Engineer: The target is a DUF1857-domain-containing protein from Magnaporthales.

Target sequence: MVTTLHHAHTEPINPPGAEPALTREQVWAGLQRKVRSPAEFVPVIDSYHILSEAGDVVTRTVQFKPNFGPEGKITEVCTSYHPTQILYEMDTGDKVSNVISAGPTGEPTDLFLTYVFDLQNPKGDTESNAKVAKAAVVGTITKIRQLAKEGKI

Starting minibinder sequence: DEEEEVEKMIEELSDDEEEELAAIAFDGDFETKLKAFGRRVGAKSDRAAVLLIRLFLSAVAVFLTS

Analyst: Every structure and every effect on binding here is a computed prediction, presumably a sensible estimate, and none is a measurement.

Engineer: What does p.Asp27Tyr do in the binder?

Analyst: Predicted affinity stays about the same, so the starting design stands. Binder position 27 lies in a loop and only grazes target Pro43, whether it holds aspartate or tyrosine. The binder shifts its pose, with Phe30 leaving target Val44 and Phe68 while binder Arg54 moves from target Asn67 to Phe68, but the rearrangement brings no net benefit.

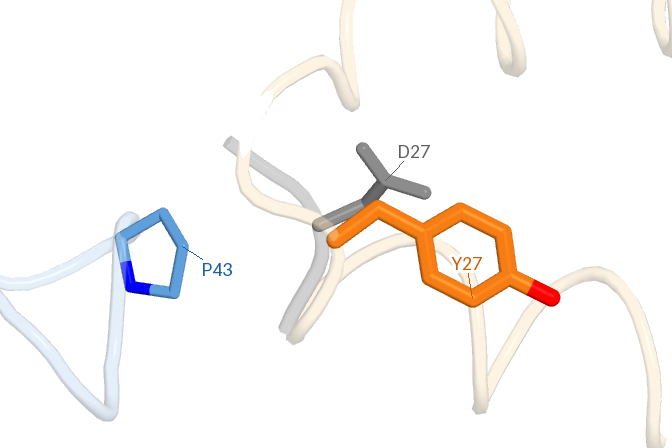
The p.Asp27Tyr site beside target Pro43, with the old side chain in gray, the new one in orange and the target in blue. The close-ups each come from a single predicted structure, whose polar contacts are dashed; the text goes by what most predictions agree on, which may be fewer bonds.

Engineer: How about p.Ile53Leu, in helix 4?

Analyst: Predicted affinity rises, making this the best design so far. Both isomers rest against target Phe68, but with leucine, binder Val50 also reaches that ring and binder Phe26 meets target Val132, though some other contacts lapse. Moving the branch away from the backbone may let the helix settle better against Phe68.

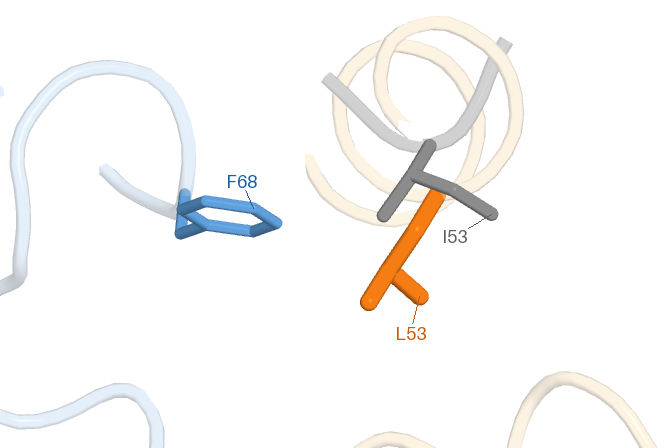
The p.Ile53Leu mutation with target Phe68.

Engineer: With Leu53 in place, what comes of p.Asp15Gln together with p.Ala61Gln?

Analyst: There is little change in predicted affinity, and neither is kept. In helix 2, Gln15 replaces a salt bridge to target Lys131 with a hydrogen bond. In helix 4, Gln61 keeps the backbone hydrogen bond to target Asn129 and reaches Leu119 and Pro122. Meanwhile binder Phe63 loses touch with target Phe117 and Leu119, so gains and losses may cancel.

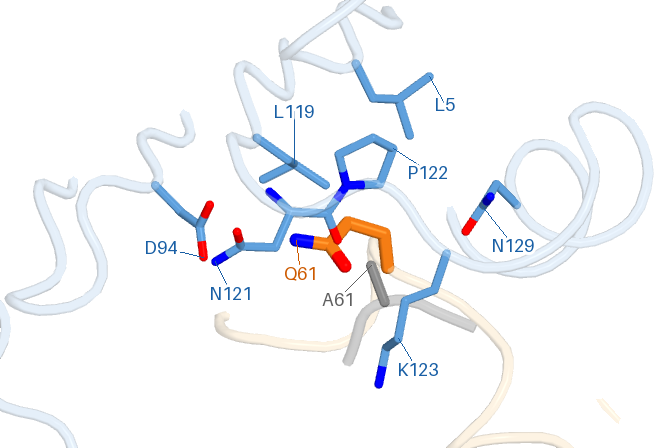
The p.Ala61Gln mutation among target residues including Leu119, Pro122 and Asn129.

Engineer: And p.Ala59Glu?

Analyst: Predicted affinity holds level, so alanine stays. This helix 4 residue forms a hydrogen bond with target Gly124 from backbone to backbone. Glutamate preserves that bond, and its carboxylate finds no partner of its own.

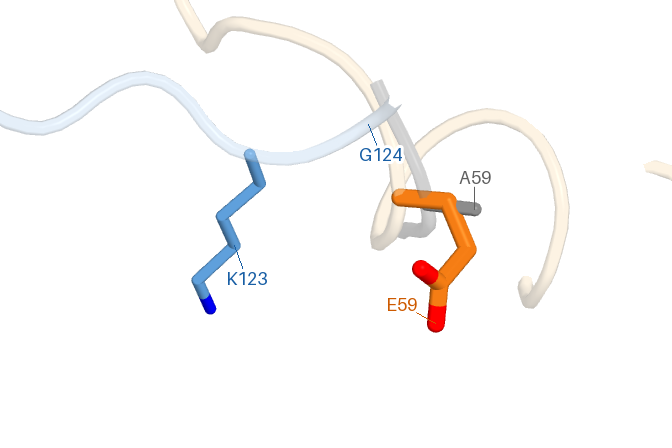
The p.Ala59Glu mutation near target Lys123 and Gly124.

Engineer: What about its neighbor, with p.Ser58Arg?

Analyst: That leaves predicted affinity essentially unchanged and is not carried forward. Like serine, arginine merely brushes target Lys123. Binder Arg54 gains contact with target Phe68, and binder Leu57 with target Val44, without evident benefit.

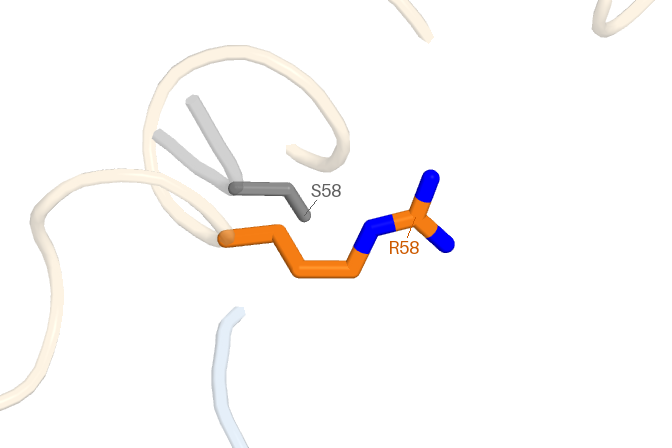
The p.Ser58Arg mutation, with no target residue near enough to be drawn.

Engineer: Back in the loop, how does p.Asp27Val fare?

Analyst: Predicted affinity is much the same, and Asp27 remains. Valine sits at the fringe of target Pro43, just as aspartate does. Acidic, aromatic and branched side chains all perform alike here, which suggests the position contributes little to the interface.

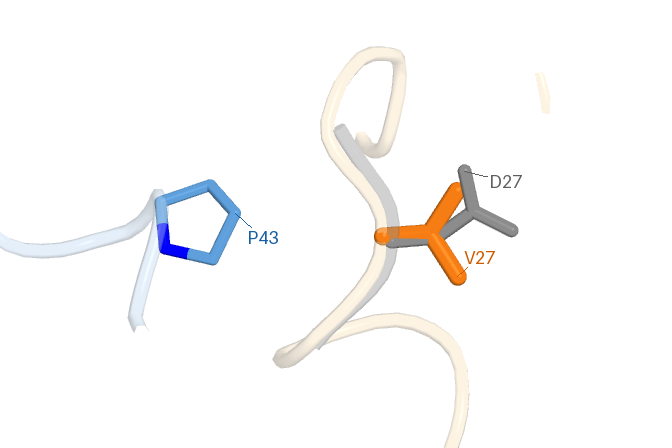
The p.Asp27Val mutation beside target Pro43.

Engineer: Suppose a variant combines p.Asp15Leu and p.Leu53Phe.

Analyst: Predicted affinity rises, and both mutations enter the best design so far. Binder Phe53 keeps the contact with target Phe68 and extends to Val44, plausibly covering more of that hydrophobic patch. Binder Leu15 gives up the salt bridge to target Lys131 and lies against Glu127. That lysine also trades binder Glu18 for Glu19 as a salt bridge partner. Since the mutations arrive together, neither can take the credit alone.

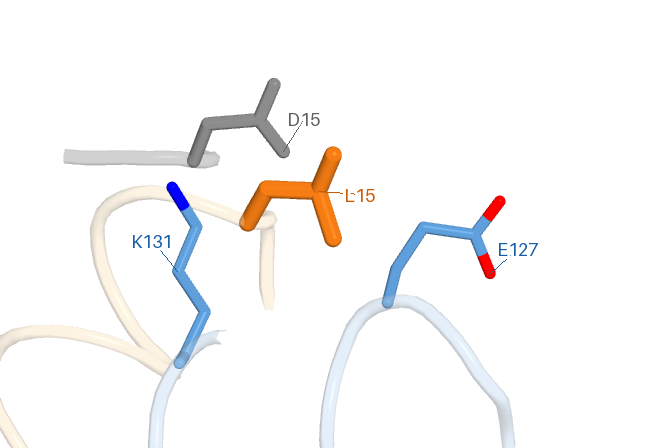
The p.Asp15Leu mutation with target Glu127 and Lys131.

Engineer: On that background, what does p.Phe30Trp do in helix 3?

Analyst: Predicted affinity falls, so Phe30 is retained. Phenylalanine touches target Pro43, Val44 and Phe68, whereas tryptophan misses Val44. Binder Glu31 and Val50 also come away from target Phe68. The larger ring may fit this patch awkwardly and disturb its neighbors.

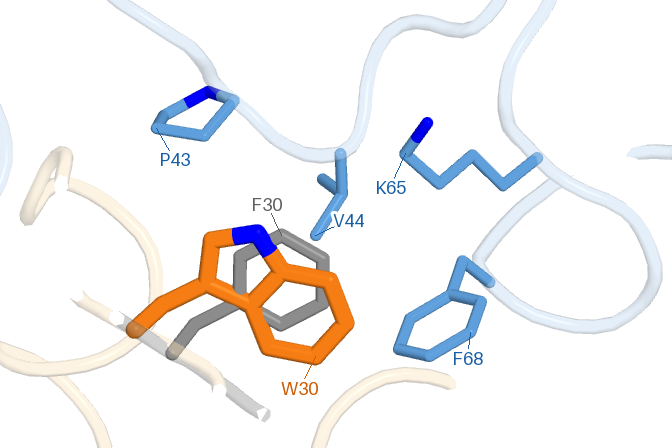
The p.Phe30Trp mutation with target Pro43, Val44, Lys65 and Phe68.

Engineer: How does p.Ala59Glu behave now that Leu15 and Phe53 are present?

Analyst: Again predicted affinity hardly moves, and the mutation is left out. Here alanine rests against target Lys123, while glutamate only skims Lys123 and Gly124. Despite the nearby positive charge, no salt bridge forms, and the one between binder Arg54 and target Glu71 disappears.

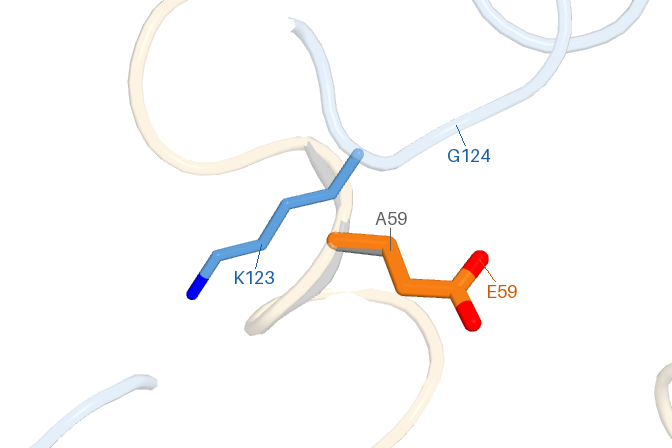
The p.Ala59Glu mutation in this background, with target Lys123 and Gly124.

Engineer: What happens at the binder's C terminus with p.Ser66Ala?

Analyst: It makes no real difference to predicted affinity, so serine stays. Alanine keeps the backbone hydrogen bonds to target Lys34 and Asn98, along with the contacts to Tyr88 and Val96. The serine hydroxyl appears dispensable.

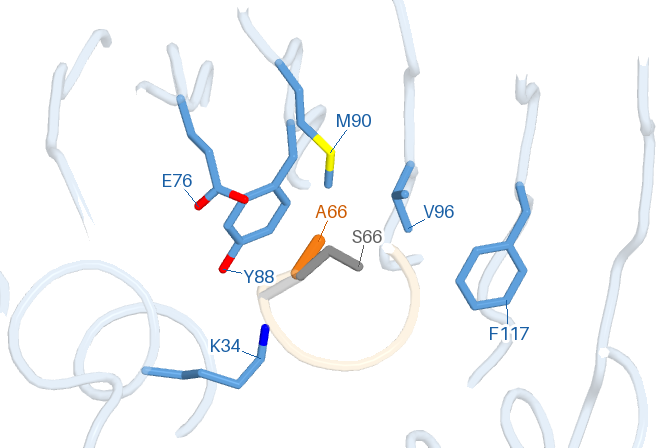
The p.Ser66Ala mutation among target residues including Lys34, Tyr88 and Val96.

Engineer: And p.Glu31Thr, in helix 3?

Analyst: Predicted affinity is steady, and the design keeps Glu31. Glutamate leans on target Phe68, while threonine has no lasting contact with the target. That particular contact with the ring therefore seems to be worth little.

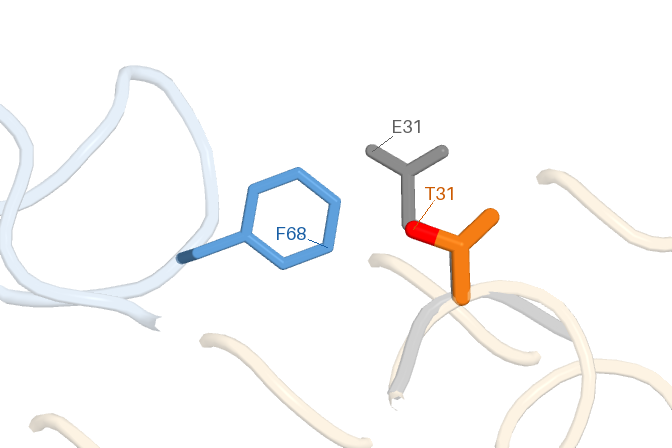
The p.Glu31Thr mutation near target Phe68.

Engineer: What about p.Val62Asn paired with p.Ser66Val?

Analyst: With this pair predicted affinity falls, and both are dropped. Binder Val62 sits against target Met90, Asp94 and Leu119; asparagine hydrogen bonds to Asp94 and still meets Leu119, but loses Met90. Binder Val66 adds contact with target Tyr115, and its backbone bonds to that residue in place of Asn98. The cost could come from polarity at 62, extra bulk at 66, or both.

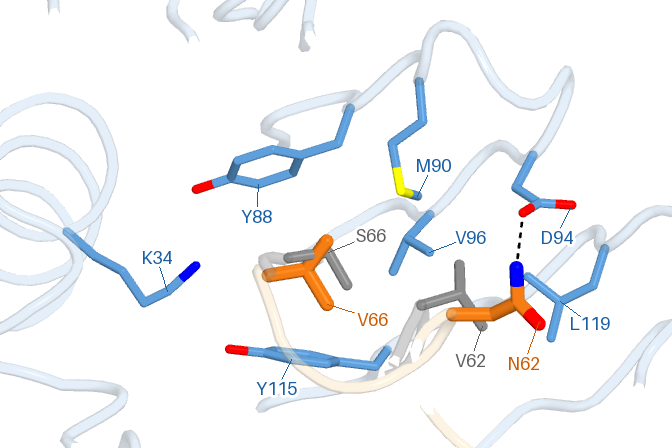
The p.Val62Asn and p.Ser66Val mutations with target residues including Met90, Asp94, Tyr115 and Leu119.

Engineer: How does a variant with p.Phe30Val and p.Phe63Tyr compare?

Analyst: It comes out about even in predicted affinity, so neither is adopted. Binder Val30 loses target Val44 and Phe68 and scarcely reaches Pro43. In helix 4, Tyr63 retains the contacts with target Phe117, Leu119, Asn129, Val132 and Ala133, and adds hydrogen bonds to His7 and Asn129. A gain at 63 might offset a loss at 30, or both changes might be nearly neutral.

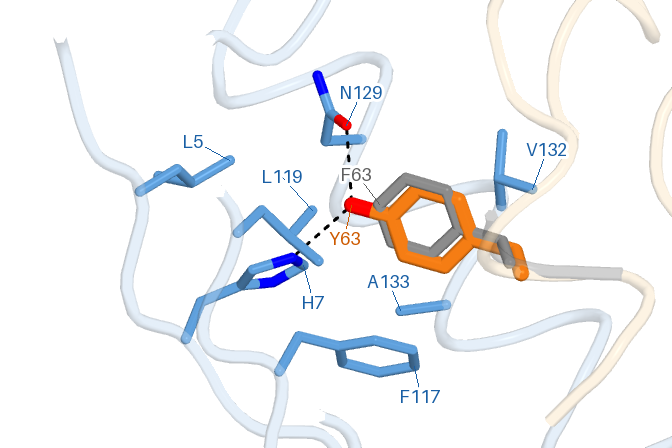
The p.Phe63Tyr mutation among target residues including His7, Phe117 and Asn129.

Engineer: What is the effect of p.Ala22Asp, in helix 2?

Analyst: Predicted affinity falls, and alanine stays. Its methyl group lies against target Val132. Aspartate still touches that valine and hydrogen bonds to its backbone, but binder Phe56 loses its own contact there. Stripping water from a carboxylate beside a hydrophobic residue probably costs more than the new bond repays.

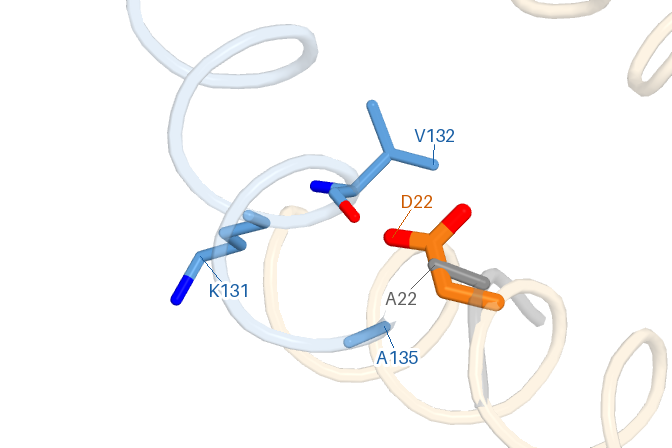
The p.Ala22Asp mutation with target Lys131, Val132 and Ala135.

Engineer: And p.Phe63Leu by itself?

Analyst: Predicted affinity is about equal, so Phe63 remains. Leucine loses target Leu119 but holds on to Phe117, Asn129, Val132 and Ala133, while binder Val60 picks up target Ser128 and Asn129. This pocket apparently accepts a sizable hydrophobic side chain without requiring a ring.

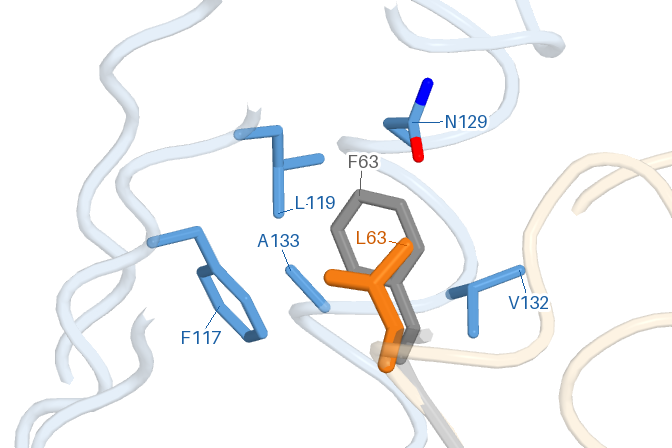
The p.Phe63Leu mutation with target Phe117, Leu119, Asn129, Val132 and Ala133.

Engineer: What does p.Thr65Asn do at the end of helix 4?

Analyst: Here predicted affinity falls, so threonine is kept. Thr65 touches target Val62 and Phe64 and hydrogen bonds to target Glu76. Asparagine preserves the Phe64 contact and a backbone bond to target Arg60, and reaches Met90, but loses Val62 and Glu76. Threonine's combination of methyl and hydroxyl seems to suit this partly polar site.

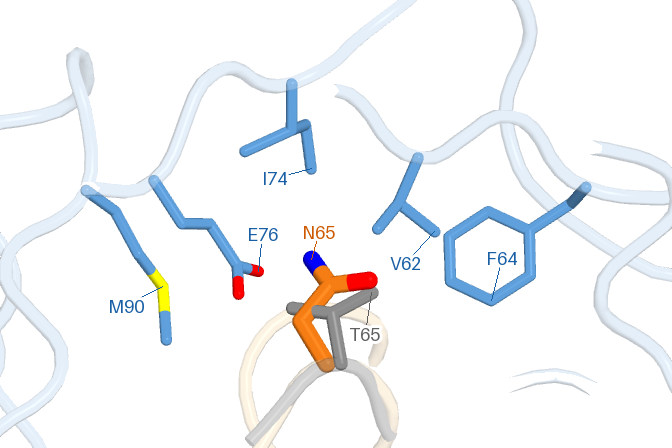
The p.Thr65Asn mutation with target Val62, Phe64, Ile74, Glu76 and Met90.

Engineer: What follows from p.Gly28Trp with p.Leu57Trp?

Analyst: Predicted affinity falls sharply, and neither is retained. In helix 4, Leu57 lies against target Val44, Phe68 and Gly69; tryptophan abandons them for Val132. In the binder's loop, Trp28 reaches target Glu40 and Pro43, where glycine made almost no contact. Leaving the Phe68 patch is a plausible cause, though this variant cannot separate the two mutations.

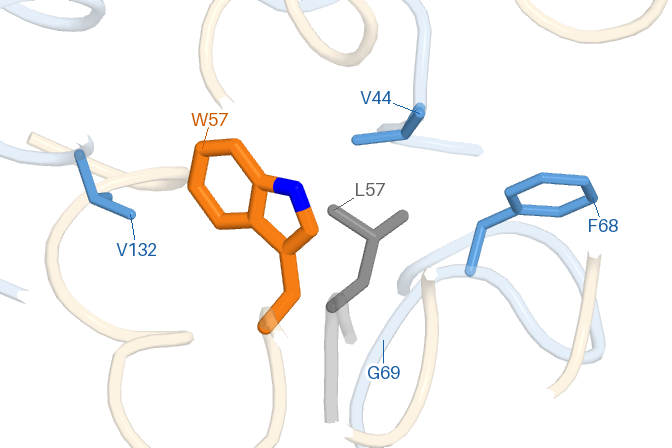
The p.Leu57Trp mutation with target Val44, Phe68, Gly69 and Val132.

Engineer: How about p.Ser58Gln and p.Leu64Ser, both in helix 4?

Analyst: There is a large fall in predicted affinity, so both are set aside. Binder Gln58 stays at the margin near target Lys123. Binder Ser64 still touches target Phe64, but offers much less nonpolar surface than leucine. Binder Ala61 also loses that ring, and binder Val62 loses target Met90. The earlier tolerance of arginine at 58 points toward Ser64 as the cause, without proving it.

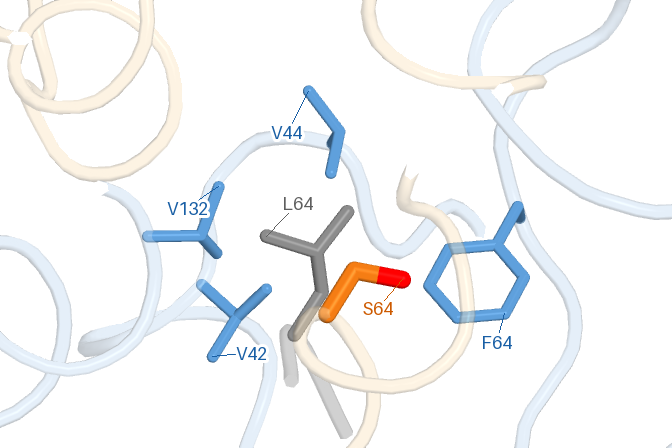
The p.Leu64Ser mutation with target Val42, Val44, Phe64 and Val132.

Engineer: And p.Leu57Ile?

Analyst: Predicted affinity rises, and this becomes the best design so far. Isoleucine keeps target Phe68 and Gly69 and exchanges Val44 for Phe64. Around it, binder Leu34, Arg54 and Ser58 gain contacts with target Phe68, Gly69 and Pro70, respectively. The same volume with different branching may seat helix 4 more closely against this target loop.

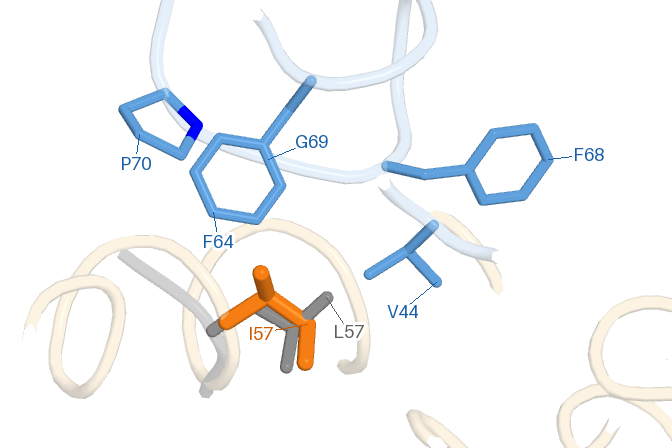
The p.Leu57Ile mutation with target Val44, Phe64, Phe68, Gly69 and Pro70.

Engineer: Which design is best overall?

Analyst: The one carrying p.Asp15Leu, p.Ile53Phe and p.Leu57Ile relative to the start. Its predicted affinity is far higher than the starting design's, and its interface is modelled with confidence.

Final sequence: DEEEEVEKMIEELSLDEEEELAAIAFDGDFETKLKAFGRRVGAKSDRAAVLLFRLFISAVAVFLTS

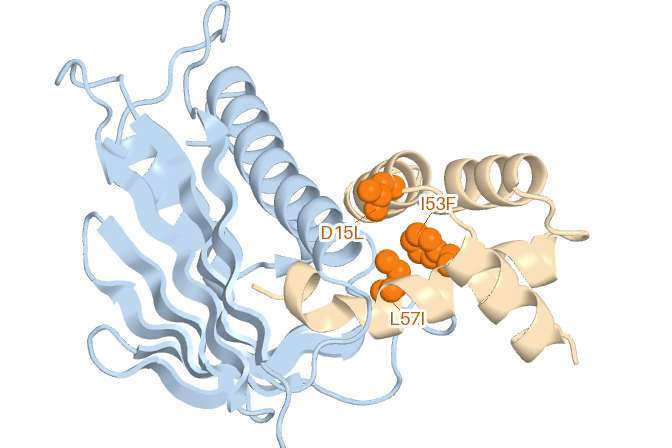
The whole final complex, with the target in pale blue, the binder in pale orange and the side chains that differ from the start as orange spheres.

Engineer: So what does this target want from a binder?

Analyst: The predictions favor a closely fitted hydrophobic face on helix 4. Against target Val44, Phe64 and Phe68, they favor binder Ile57 and Phe53, the latter judged only alongside Leu15, supported by Phe30 from helix 3. Further along the binder, they favor a sizable hydrophobic residue at 63, where phenylalanine and leucine both serve, and threonine at 65 to reach target Glu76. Nonpolar Val62 and Leu64 also look worth keeping, though that evidence comes from paired mutations. Serine or alanine suits position 66, whose hydrogen bonds come from the backbone, and alanine suits position 22 opposite target Val132.

They disfavor aspartate at binder position 22, tryptophan at 30 and asparagine at 65, and probably great bulk at 57 or a small polar residue at 64. The single substitutions at 27, 31, 58 and 59 offer little, and an added hydrogen bond is no assurance of higher predicted affinity when hydrophobic contact is lost with it.